Interviewer: How does a binder cover a surface where oily side chains lie among charges of both signs? That is the problem at this site on a four helix bundle protein from Bacteroidota.

The target is: MNTERLPKEQFAELFRQRTKRLALDVIKFSKQLPKTEEAVIMKRQLLRSATSVAANYRAACRARSSAEFYAKLSIVVEEADESLFWLELLEESGTTSAVSVQALKQEFTEVLSTMAKARKSMSN

The starting nanobody is: QLQLVESGGGLVQAGGSLRLSCTASGSTTFMGWFRQGPGKEREFVAYIRISTGTTYYADSVKGRFTISRDNAKNTLYLQMNSLKSEDTAVYYCAASQDSDGDYFVWGKGTRVTVSS

Designer: Its nonpolar patches call for close packing, and its charges need partners or access to water. All structures and outcomes here are computed, with effects judged by comparing predicted interfaces rather than by measurement. Each candidate is compared with the baseline, the best design so far.

Interviewer: What does the replacement R49E do in the nanobody?

Designer: It is predicted to weaken binding greatly. Binder R49 forms salt bridges with target E107 and E110, despite lying near target R18. Glutamate would face two acids, and that repulsion may explain why no reliable binding arrangement emerges.

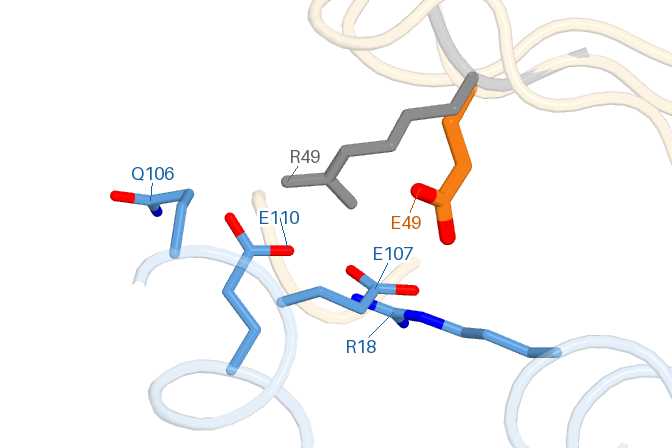
R49E is laid onto the earlier design's pose, with the old side chain gray, the new one orange and target R18, Q106, E107 and E110 blue. The close-ups each come from a single predicted structure, whose polar contacts are dashed; a bond that most other predictions lack is treated as absent in the text.

Interviewer: And D102V?

Designer: Predicted binding is about the same, so the baseline stays. Valine keeps the backbone hydrogen bond with target L6 and the packing against F11. It adds contact with target R5, while binder W106 loses a backbone hydrogen bond with target N2.

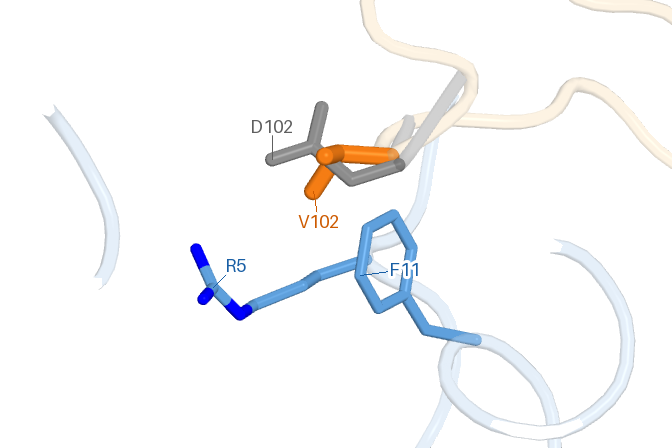
D102V is shown with target R5 and F11.

Interviewer: How does R49Y fare?

Designer: The calculation strongly disfavors it and cannot place the nanobody with confidence. Tyrosine can donate a hydrogen bond, but lacks the charge that pairs arginine with target E107 and E110.

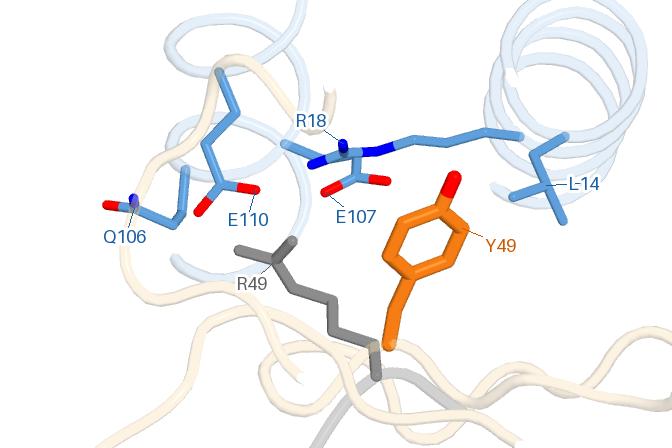
R49Y is shown with target L14, R18, Q106, E107 and E110.

Interviewer: What about R49W?

Designer: Predicted binding is again far weaker, with no dependable pose. Tryptophan is large but neutral, so bulk apparently cannot stand in for the salt bridges.

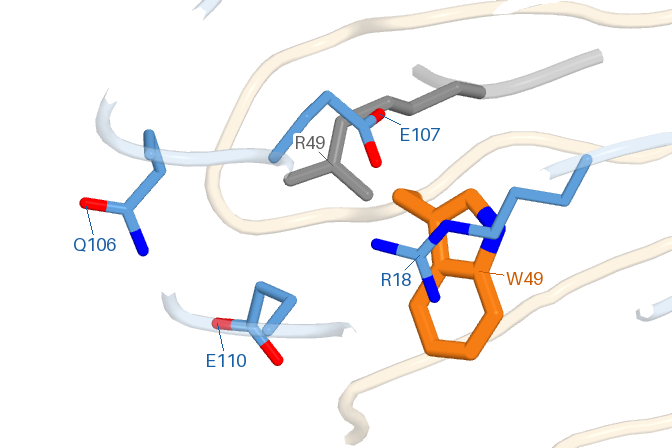
R49W appears beside target R18, Q106, E107 and E110.

Interviewer: What happens with R49Q/S99Y/V105L?

Designer: This candidate is heavily disfavored, and its placement is uncertain. Glutamine removes the charge at 49, tyrosine enlarges a serine lying against target E110, and leucine replaces a valine that only grazes target N2 and T3. The lost charge is a plausible cause, but the effects cannot be separated.

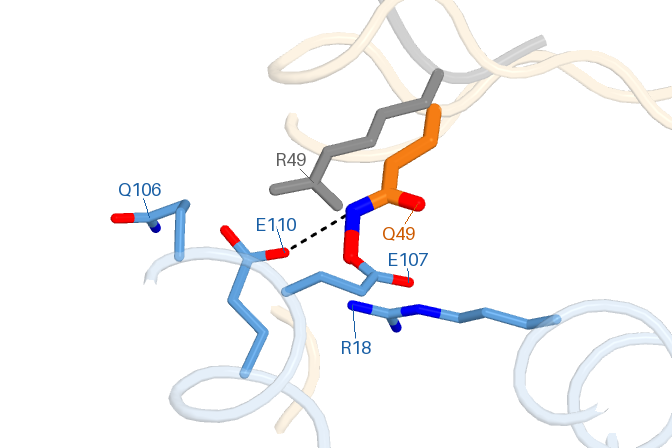
R49Q is shown with target R18, Q106, E107 and E110.

Interviewer: And S99R?

Designer: It is predicted to weaken binding. Arginine retains serine's backbone hydrogen bond to target R18 and its packing against E110, and even adds a salt bridge to that glutamate. The contacts do not explain the loss, but they show that an extra ion pair need not help.

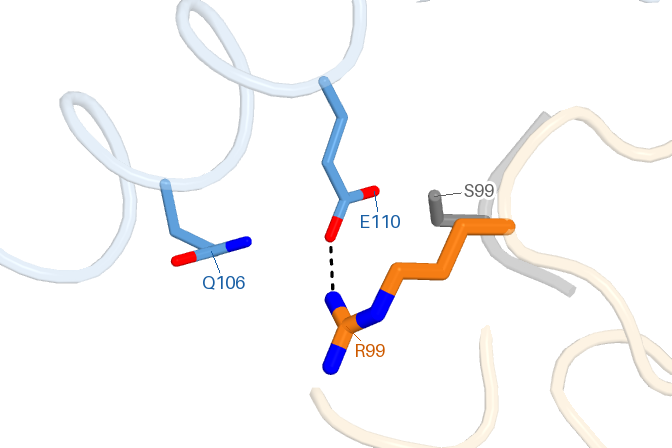
S99R appears with target Q106 and E110.

Interviewer: What comes of F30Y/T54Q/Y103D?

Designer: A large drop in predicted binding. In the baseline, binder F30 rests against target R18, binder T54 against target R21, and binder Y103 against target T3 and R5. With all three changed, no convincing complex emerges, and no single replacement can be blamed.

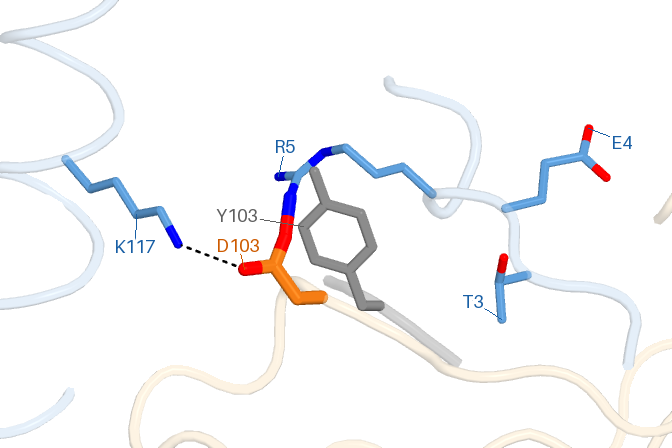
Y103D is shown with target T3, E4, R5 and K117.

Interviewer: How about D100W?

Designer: It is strongly disfavored by the calculation. Binder D100 hydrogen bonds to target T114 and forms a salt bridge with target K117. Tryptophan removes the carboxylate and adds a bulky ring, either of which could account for the unsettled pose.

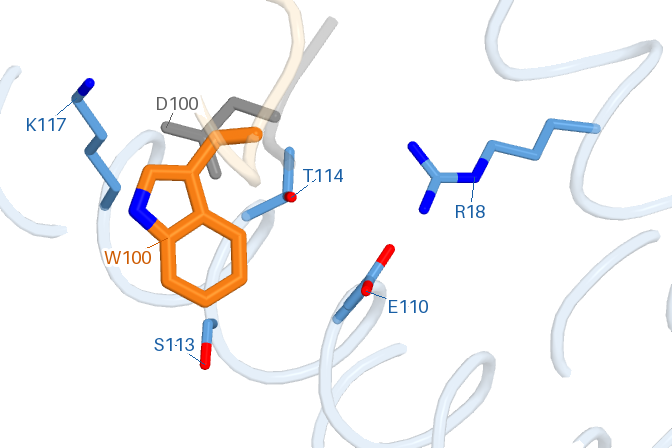
D100W appears among target R18, E110, S113, T114 and K117.

Interviewer: And D102L?

Designer: The calculation is essentially indifferent, so it is not kept. Like aspartate, leucine touches target F11 and bonds backbone to backbone with target L6. That bond needs no particular side chain, which may explain the tolerance here.

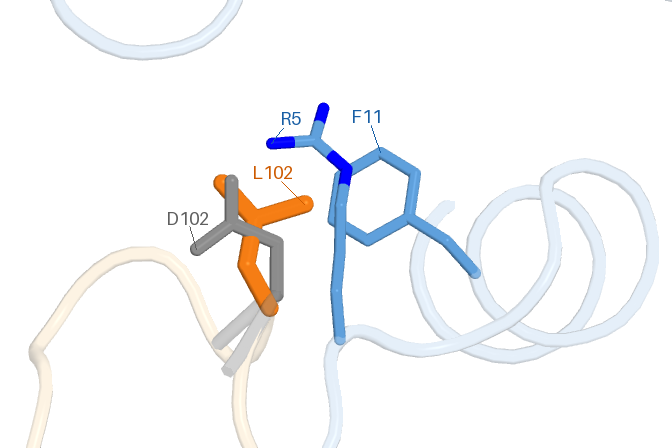
D102L is shown with target R5 and F11.

Interviewer: What does Y56E do?

Designer: It is predicted to weaken binding sharply. Binder Y56 lies against target Q17, R18 and R21. An acid might seem suited to those arginines, yet it yields no trustworthy pose, suggesting that the ring's broad surface matters more than opposite charge.

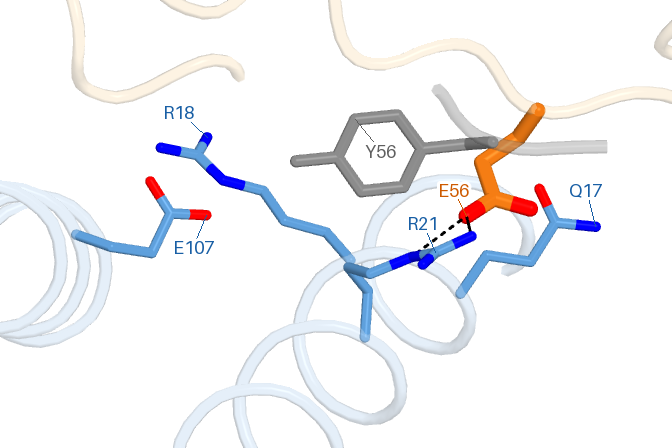
Y56E appears with target Q17, R18, R21 and E107.

Interviewer: What about Y103D alone?

Designer: The calculation disfavors it, though less severely than the triple replacement containing it. Aspartate trades tyrosine's packing against target T3 and R5 for a salt bridge with R5. The packing appears to be worth more.

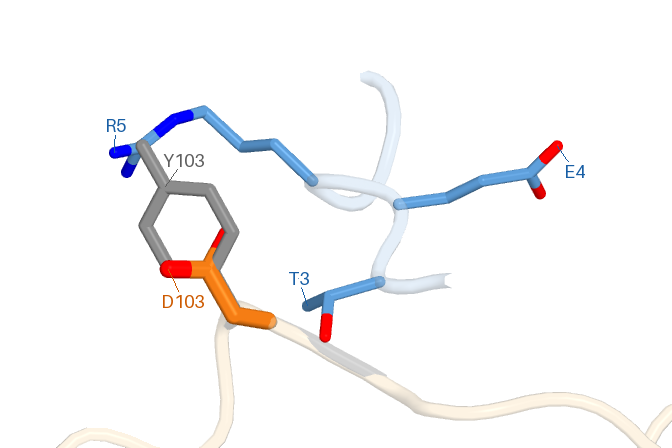
Y103D is shown with target T3, E4 and R5.

Interviewer: And Y56A?

Designer: Predicted binding falls steeply, so the starting design remains the baseline. Alanine is too short to cover target Q17, R18 and R21, and the nanobody has no clear placement. Together with Y56E, this points to loss of the tyrosine surface as the shared problem.

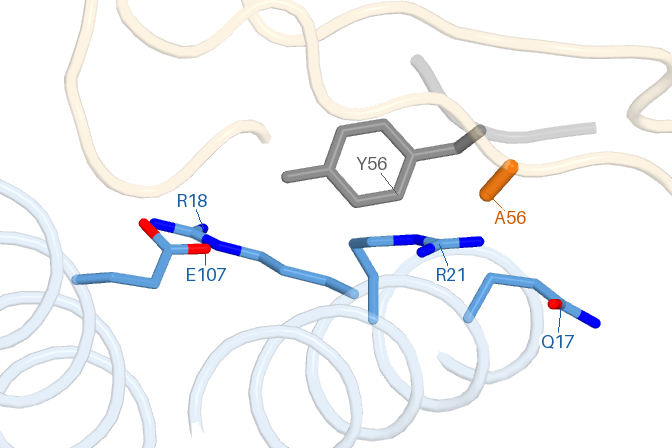
Y56A appears beside target Q17, R18, R21 and E107.

Interviewer: How does T29V fare?

Designer: It is predicted to strengthen binding and enters the baseline. A methyl replaces a hydroxyl, but neither threonine nor valine touches the target consistently, so the contacts leave the gain unexplained.

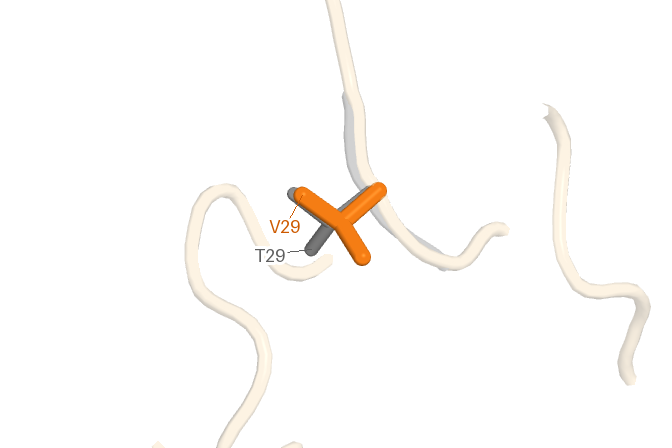
T29V is shown with no target residue close enough to draw.

Interviewer: What does D102V do on this baseline?

Designer: It leaves predicted binding about level and is not carried forward. Here aspartate has a salt bridge with target R5, which valine exchanges for packing while keeping the contacts with target L6 and F11. Binder Y103 also loses its packing against target E4.

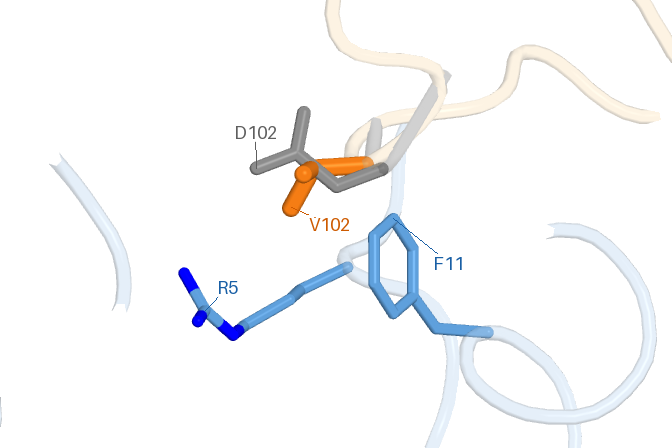
D102V appears with target R5 and F11.

Interviewer: And G101L?

Designer: The calculation favors it, and it joins T29V in the baseline. Glycine only brushes target L6 and F11, whereas leucine packs against target F11 and L14. Nearby, binder D102 shifts its packing from target F11 to R5, and binder D100 loses its hydrogen bond to target T114. Covering the nonpolar patch probably outweighs what is lost.

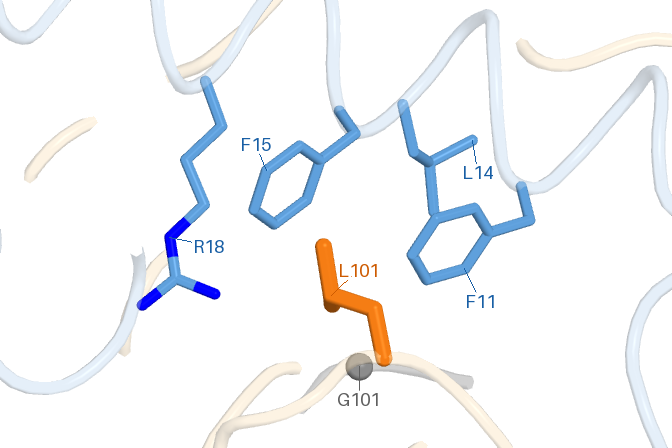
G101L is shown with target F11, L14, F15 and R18.

Interviewer: What happens with D98S/D102V/F104W?

Designer: Together they are predicted to strengthen binding, and all are kept. Binder position 98 has no steady target contact before or after. V102 gives up the salt bridge with target R5 but packs against both R5 and F11. W104 preserves phenylalanine's backbone bond with target E4 and presents a larger ring to target L6 and L14. Binder D100 loses its salt bridge with target K117, and binder Y103 its packing against target E4. Fuller nonpolar coverage may help, but no replacement can take the credit, and D102V alone makes little difference on earlier baselines.

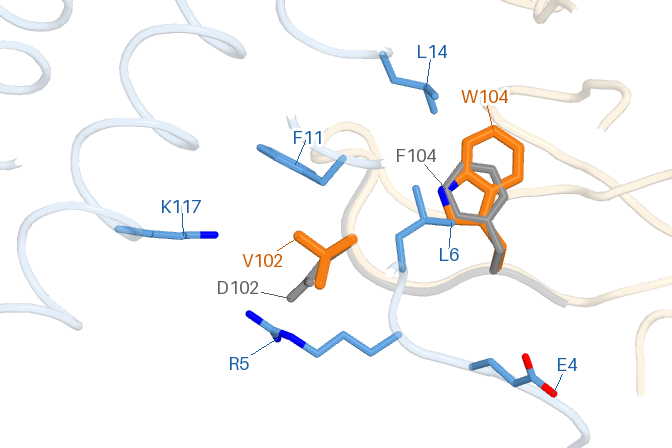
F104W and D102V are shown with target E4, R5, L6, F11, L14 and K117.

Interviewer: Which design comes out best overall?

Designer: The one carrying T29V/D98S/G101L/D102V/F104W. The calculation favors it greatly over the start and predicts its interface with confidence.

Its sequence is: QLQLVESGGGLVQAGGSLRLSCTASGSTVFMGWFRQGPGKEREFVAYIRISTGTTYYADSVKGRFTISRDNAKNTLYLQMNSLKSEDTAVYYCAASQSSDLVYWVWGKGTRVTVSS

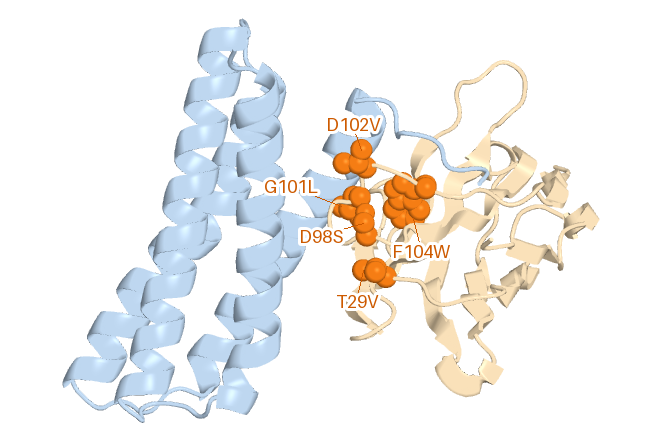
The whole final complex shows the target in pale blue and the binder in pale orange, with side chains that differ from the start as orange spheres.

Interviewer: So what does this target want from a binder?

Designer: The predictions favor nonpolar cover over target L6, F11 and L14, supplied by binder L101, V102 and W104 alongside the unchanged aromatics F34, F44, Y47 and W106. Backbone hydrogen bonds from binder positions 102 and 104 hold the target loop at L6 and E4, and position 102 accepts aspartate, valine or leucine.

Around that patch, they favor arginine at binder 49 facing target E107 and E110, tyrosine at binder 56 across target Q17, R18 and R21, and tyrosine at binder 103 against target T3 and R5. Valine is preferred to threonine at binder 29, for no evident reason.

They argue against removing the binder's positive charge at 49, or putting arginine in place of S99 or tryptophan in place of D100. They also disfavor trading a well-packed tyrosine for an acid, even with a target arginine close by.